Side-chain edits to a minibinder against an isochorismatase-like protein

The site on this isochorismatase-like domain-containing protein from Lachnospiraceae mixes aromatic and aliphatic side chains with charged ones, many of them in loops. A binder must cover the nonpolar surface without depriving nearby polar groups of partners. All structures and effects on binding reported here come from computation, not experiment.

Target sequence: MRIRPEESVCMVIDYQEKLVPAVAEREKFLAKSEKLLHGMQVLGVKRILTTQYKKGLGDNIERIKEAAGEAEEFDKLSFSAWGEKAVRDAVPENCKNIIICGMEAHICVLQTALDLKEAGYRPVLIADCITARDLADKQTAFLRAQMEGVTFSTYESILYELSEVAGTPSFKQISAIIKA

Starting binder, 71 residues: SRELTEAPDLSPEQVEQFIAYYIGQLPAANGPGAVEQNKRETRELLDDLEELWAGDPEIQAVVARAREALQ

A model of the two together, with the target as the first chain:
């Protein structure tokens, strides 16, 4: 089933000031996340940002907020973003696909993906835009998500999939983002 | 961006797990000043949780146990 931009939302999970410095493959993770989010802006895919206890763990870092552009942002105490009512209310009724990036792979990301699948959505984990402090935790989380039937992609793959479906001038803009 | 405006529907176990996770994110404390800073940050979380779940005795018990362990 092809993923269509008008039926999709991008959840941007917990890129917080106190958490980001400790993650594995930090610069690659952030650089690819920026490309993903710039692409979501070009394609008109709604972004929803979350923080886990922002008062204590800080805001989403500036480079991610800039890449996401205009977006709704919600604080949460649940690990799962789907545990926050404001997040659930922000997802349009016609949405089928939830494109997921952020951290940590085995905690907020995994639990959000599992909750979304149970709720009838298609979660799409963007593997190169998801990390954890320990890559073993990321690897194990991805195995669990695969066993539960969660969909995987990468930043480049999802951006081309969405732009090819659109068949528009945005394809040129997406190609430029990827080549940068 | 939205701040927390009402208590989320979390179980006592979920609240306890978040408290433990939050404590694990605090920097390693080398000395009395760093220890006291970590205690203050943990107490601030516990105060927020106590306020949010004021009517929930099971979560209040979780918060009370965490406060006792902090001492």
């Amino acid at each position: 089933m092809r993923i269509r931009p008008e039926e999709s939302v991008c959840m941007v999970i917990d890129y917080q000031e106190k958490l980001v410095p400790a993650v594995a493959e930090r610069e690659k993770f952030l650089a690819k996340s920026e490309k993903l989010l710039h692409g979501m802006q070009v394609l008109g895919v709604k972004r929803i940002l979350t923080t886990q206890y922002k008062k204590g763990l800080g805001d989403n870092i500036e480079r991610i907020k800039e890449a996401a552009g205009e977006a709704e942002e919600f604080d949460k105490l649940s690990f799962s973003a789907w545990g926050e009512k404001a997040v659930r209310d922000a997802v349009p009724e016609n949405c089928k696909n939830i494109i997921i990036c952020g951290m940590e792979a085995h905690i907020c990301v995994l639990q959000t993906a599992l909750d979304l699948k149970e709720a009838g959505y298609r979660p799409v984990l963007i593997a190169d835009c998801i990390t954890a402090r320990d890559l073993a935790d990321k690897q194990t989380a991805f195995l669990r998500a695969q066993m539960e039937g969660v969909t995987f992609s990468t930043y480049e793959s999802i951006l081309y999939e969405l732009s090819e479906v659109a068949g528009t001038p945005s394809f040129k803009q997406i190609s430029a983002i990827i080549k940068a | 961006s939205r701040e927390l405006t009402e208590a989320p529907d979390l179980s006592p176990e979920q609240v306890e797990q978040f408290i433990a996770y939050y404590i694990g994110q605090l920097p390693a404390a080398n000395g009395p000043g760093a220890v006291e800073q970590n205690k203050r940050e943990t107490r601030e979380l516990l105060d927020d949780l106590e306020e949010l779940w004021a009517g929930d005795p099971e979560i209040q018990a979780v918060v009370a146990r965490a406060r006792e362990a902090l001492q």

Each design is compared with the parent sequence, meaning the best so far. All edits are to the binder.

1. The model suggests that Arg40Ala leaves affinity where it was. Neither side chain at this helix 2 position makes steady contact with the target, so the charge appears dispensable. The edit is not kept.

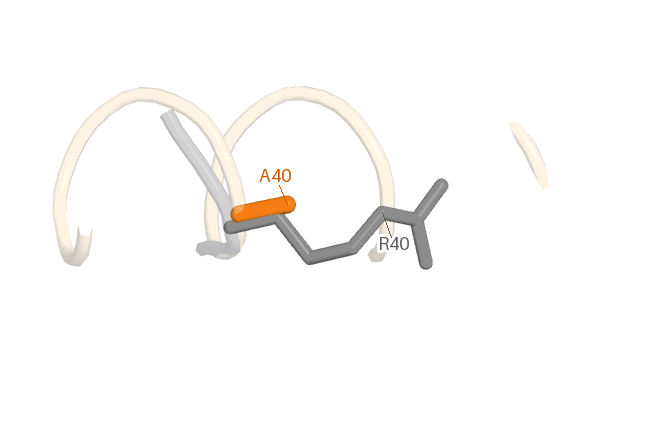
Arg40Ala, with no target residue near enough to draw; close-ups show the old side chain in gray, the new in orange and target residues in blue. In every panel, a dashed line is a polar contact in that particular model; only those that persist from model to model count as bonds in the text.

2. Asp48Ser, in helix 2, is predicted to underperform the parent sequence. Asp48 lies against the target's Tyr53 and Lys55, forming a hydrogen bond with the first and a salt bridge with the second. The small, neutral serine only grazes them, and the uncompensated loss probably explains the result.

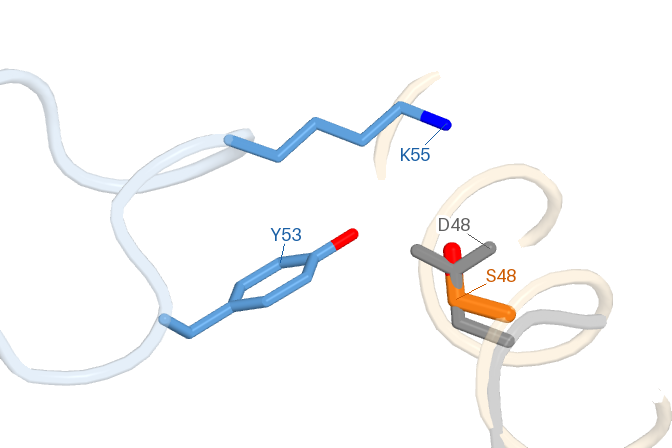
Asp48Ser with target Tyr53 and Lys55.

3. With Asp48Gln, computed binding comes out weaker than for the parent sequence. Glutamine is longer than serine but also scarcely engages target Tyr53 and Lys55, so polarity and reach alone seem insufficient. Binder Arg2 additionally loses its backbone hydrogen bonds to target Glu73 and Asp75.

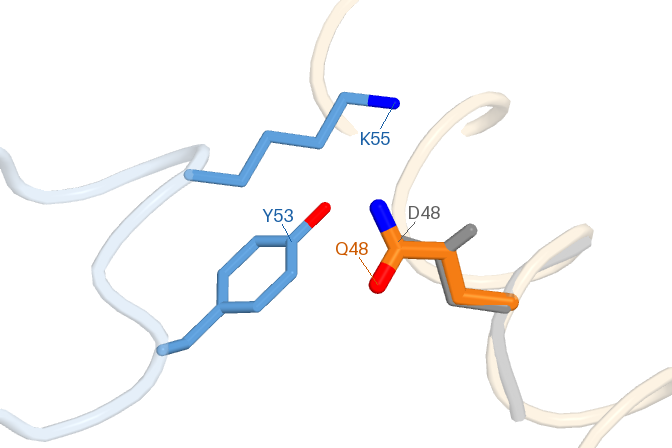
Asp48Gln with target Tyr53 and Lys55.

4. The model suggests that Leu45His, in helix 2, lowers affinity. Leu45 rests against target Tyr53 and shares a backbone hydrogen bond with it. Histidine still touches and hydrogen-bonds to Tyr53, while binder Ala29 and Glu41 gain contact with target Lys18. The contacts do not readily explain the decline, though a nonpolar side chain may suit the tyrosine ring better.

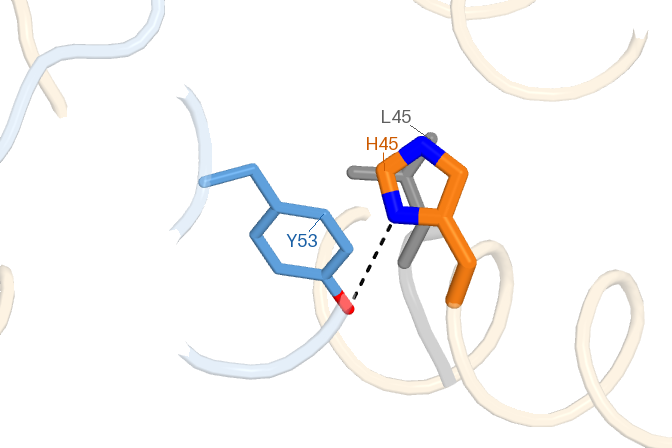
Leu45His with target Tyr53.

5. Combining Glu6Asp, Glu44Pro, Leu45Ile and Leu52Gln gives a binder predicted to fall far below the parent sequence. Pro44 gives up the salt bridge to target Lys55 and, lacking an amide hydrogen, may distort helix 2. Binder Arg2 also loses its backbone bonds. Ile45 preserves the interactions with target Tyr53, and positions 6 and 52 have little or no contact throughout. Proline is a plausible cause, but it is not tested alone.

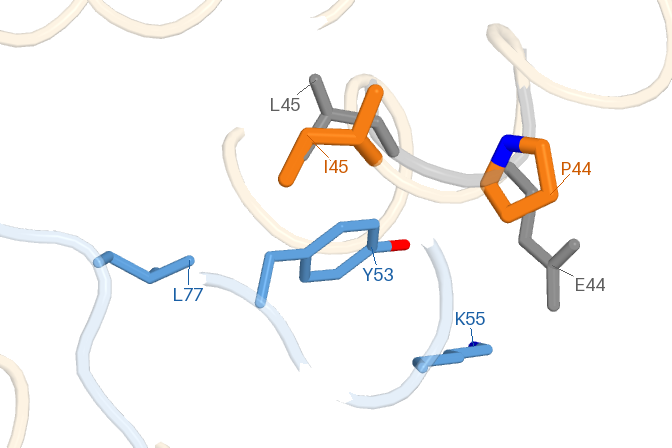
Leu45Ile and Glu44Pro with target Tyr53, Lys55 and Leu77.

6. With Ser1Trp, predicted binding is about equal to that of the parent sequence. The terminal serine touches target Glu73, whereas tryptophan finds no steady partner, and binder Arg2 loses its backbone bond to target Asp75. These contacts at the chain end seem to contribute little. The edit is not kept.

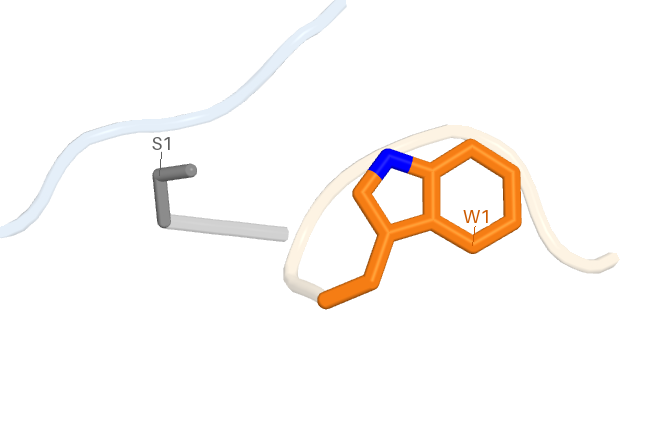
Ser1Trp, with the old binder laid onto the new pose and no target residue near enough to draw.

7. The model suggests that Gln17Leu, Gly24Glu, Leu45Lys and Asp48Val together leave affinity far lower. No reliable bound arrangement emerges, so new contacts cannot be assigned. In the parent sequence, helix 1 positions 17 and 24 are peripheral, while 45 and 48 both engage target Tyr53. Adding a positive charge and removing a negative one near target Lys55 may be unfavorable.

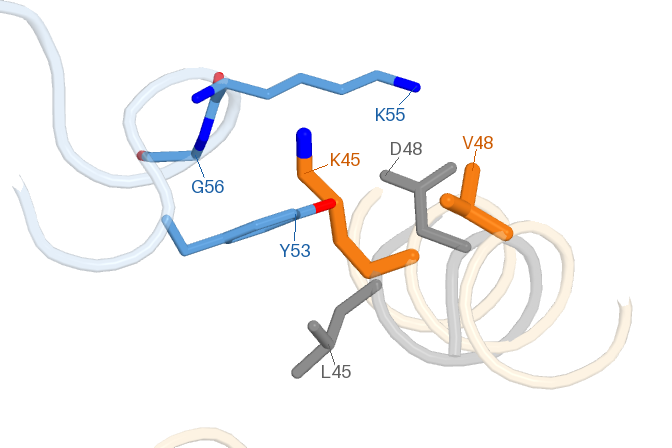
Asp48Val and Leu45Lys, laid onto the earlier design's pose, with target Tyr53, Lys55 and Gly56.

8. The design carrying Arg2Tyr, Leu10Ala, Phe18Leu and Leu45Thr is predicted to underperform the parent sequence by a wide margin. Tyr2 hydrogen-bonds to target Glu84, but the backbone pairing with Glu73 and Asp75 is gone. Ala10 no longer reaches target Leu77 and Ser78, Leu18 loses Tyr53 and Phe79, and Thr45 lacks the backbone bond to Tyr53. Shrinking several nonpolar side chains at once probably costs more than a new salt bridge from binder Glu41 to target Lys18 returns.

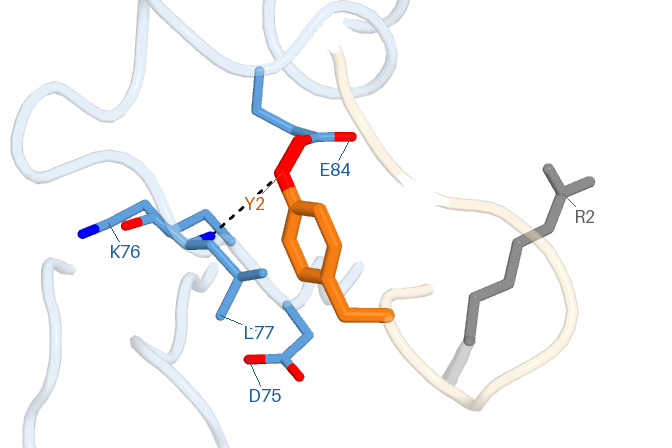
Arg2Tyr, with the old binder laid onto the new pose, and target Asp75, Lys76, Leu77 and Glu84.

9. With Pro27Ile, computed binding comes out stronger than for the parent sequence. Neither residue makes steady contact with the target, yet target Lys18 gains a contact with binder Ala29, a hydrogen bond with Asn30 and a salt bridge with Glu41. Removing proline may let the end of helix 1 settle against this lysine. This design becomes the parent sequence.

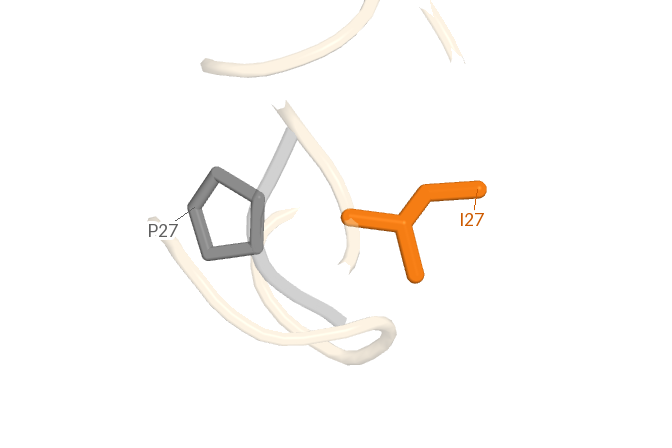
Pro27Ile, with no target residue near enough to draw.

10. The model suggests that Leu4Gln, Leu26Asp, Glu41Tyr and Glu44Ile jointly lower affinity. Leu4, in the N-terminal loop, lies along target Asp75, Lys76 and Leu77; glutamine loses all of them, and binder Arg2 loses its backbone bond to Glu73. Tyr41 cannot keep the salt bridge to target Lys18, which position 26 still only brushes. Ile44 gains contact with target Lys55, apparently too little to compensate.

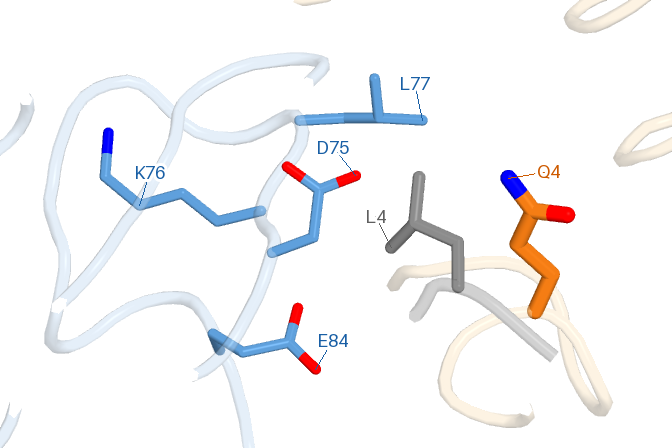
Leu4Gln with target Asp75, Lys76, Leu77 and Glu84.

11. Leu4Tyr is predicted to perform like the parent sequence. Tyrosine covers the same stretch of target, Asp75 to Leu77, although binder Asp48 sits less closely against Lys55. An aromatic ring can apparently stand in for leucine here, without benefit. The edit is not kept.

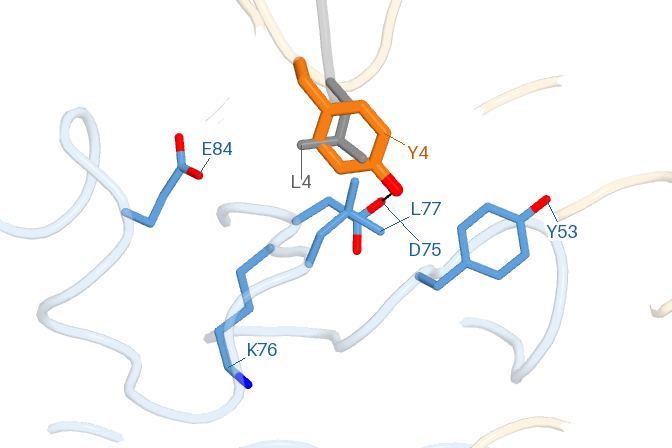
Leu4Tyr with target Tyr53, Asp75, Lys76, Leu77 and Glu84.

12. With Tyr21Trp, Gln25Met, Ala28Val and Arg40Ala, modelled binding is stronger than for the parent sequence. In helix 1, Tyr21 touches target Phe79 and Ile107 and hydrogen-bonds to Glu104. The larger tryptophan keeps Phe79 and trades the others for Leu19, Gln52 and Leu57. Met25 retains target Leu19 and adds Arg133, while Val28 is marginal and Ala40 stays clear of the target. Broader nonpolar coverage is a likely explanation, though no single edit can be credited. All four enter the parent sequence.

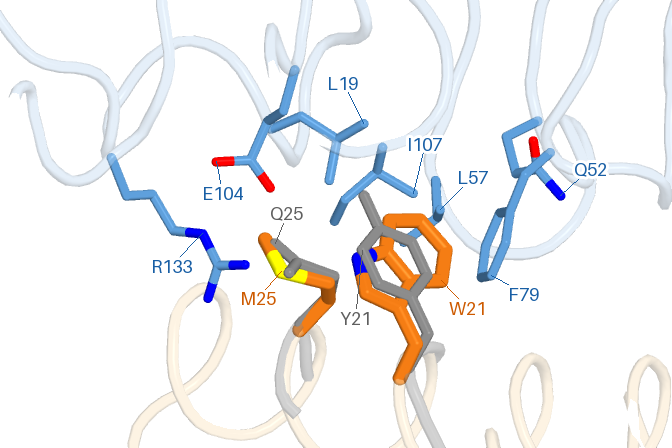
Tyr21Trp and Gln25Met with target Leu19, Gln52, Leu57, Phe79, Glu104, Ile107 and Arg133.

13. The model suggests that Asp48Phe leaves affinity unchanged. Phenylalanine forfeits the hydrogen bond to target Tyr53 and the salt bridge to Lys55 but lies against Tyr53 and Leu77; binder Phe18 loses touch with target Phe79. Nonpolar contact appears to replace the polar bonds, something serine and glutamine did not offer in the starting binder. The edit is not kept.

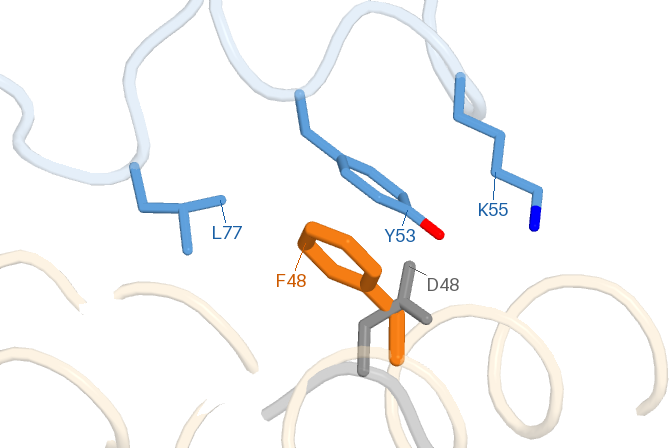
Asp48Phe with target Tyr53, Lys55 and Leu77.

14. Together, Phe18Leu, Glu44Asp, Leu45Phe and Asp48Phe give a binder predicted to match the parent sequence. Leu18 keeps target Leu77 and Phe79 but loses Gln52 and Tyr53. The salt bridges to target Lys55 disappear, as do the hydrogen bonds to Tyr53 and that from binder Asn30 to target Lys18. Phe45 and Phe48 both cover target Tyr53 and Leu77, and Val28 reaches Arg133, which may offset those losses. These edits are not kept.

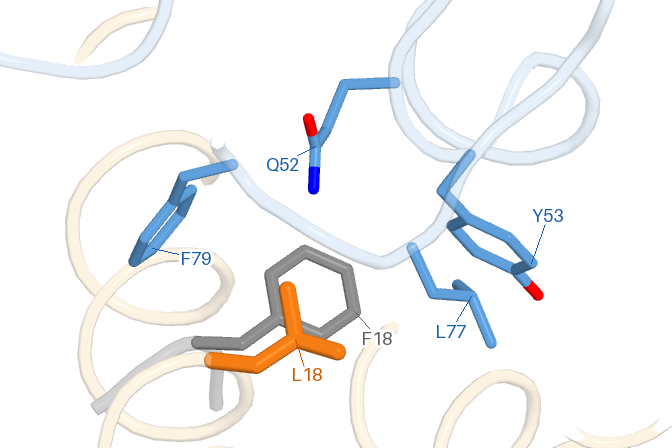
Phe18Leu with target Gln52, Tyr53, Leu77 and Phe79.

15. With Leu26Phe, Glu44Ile, Leu49Tyr and Leu52Ala, computed binding is far weaker than for the parent sequence. Phe26 gains target Lys18 and Leu57, but binder Ala29 and Asn30 lose Lys18. Ile44 drops the salt bridge to target Lys55, and binder Pro8 leaves Leu77. Leu49 and Leu52 have only glancing contact with the target, so replacing them may instead disturb how helix 2 fits within the binder. The causes cannot be separated.

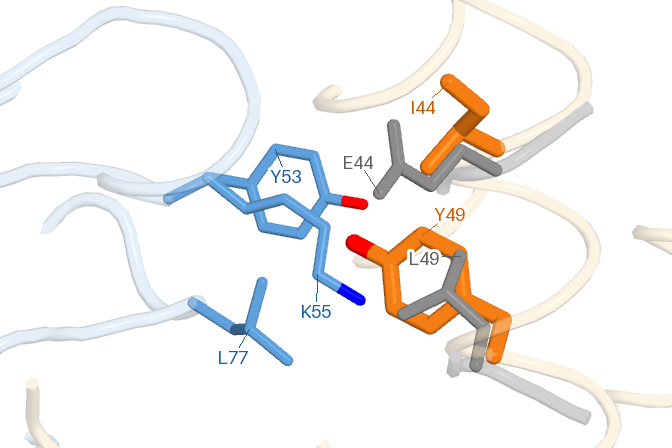
Glu44Ile and Leu49Tyr with target Tyr53, Lys55 and Leu77.

16. The model suggests that Met25Ala leaves affinity about where it was. Alanine only skims target Leu19 and Arg133, which methionine touches fully, while binder Glu44 gains a backbone hydrogen bond to target Tyr53. Methionine thus seems unnecessary for holding the gain of design 12. The edit is not kept.

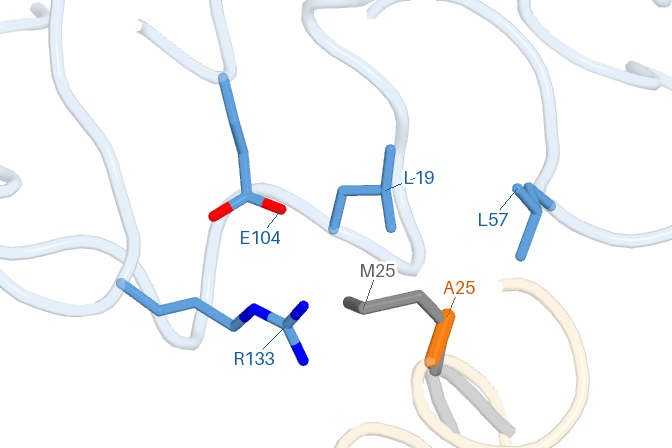
Met25Ala with target Leu19, Leu57, Glu104 and Arg133.

The best design overall is design 12, carrying Tyr21Trp, Gln25Met, Pro27Ile, Ala28Val and Arg40Ala. It is predicted to bind far better than the starting binder, and its interface is modelled with confidence.

Final sequence: SRELTEAPDLSPEQVEQFIAWYIGMLIVANGPGAVEQNKAETRELLDDLEELWAGDPEIQAVVARAREALQ

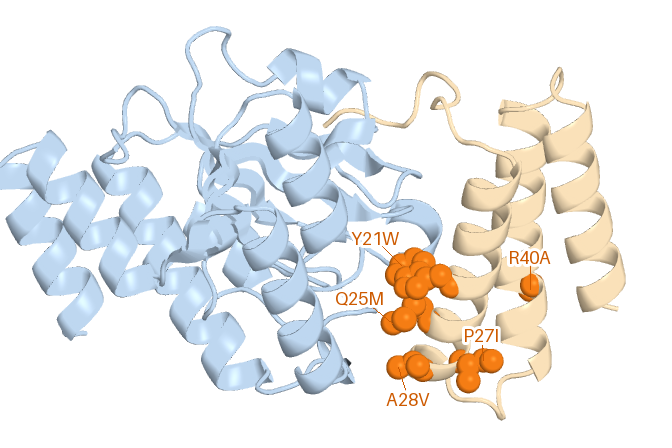
The final complex, with the target in pale blue, the binder in pale orange and side chains that differ from the start as orange spheres.

The predictions favor broad nonpolar coverage of the target's Tyr53, Leu57, Leu77 and Phe79. Binder Phe18, Trp21 and Tyr22 supply it from helix 1, and Leu45 from helix 2. In the N-terminal loop, leucine or tyrosine at position 4 and leucine at 10 cover target Leu77, while Arg2 pairs its backbone with Glu73. Position 48 is best filled by a residue that firmly engages target Tyr53, either aspartate, which also pairs with Lys55, or phenylalanine. Isoleucine is preferred to proline at 27, apparently helping Asn30 and Glu41 meet target Lys18. Positions 1, 25 and 40 tolerate the changes tried.

The predictions disfavor serine or glutamine at 48 and histidine at 45. Less certainly, because the edits come in groups, they argue against proline at 44, glutamine at 4, shrinking several nonpolar contact residues together, and replacing Leu49 and Leu52.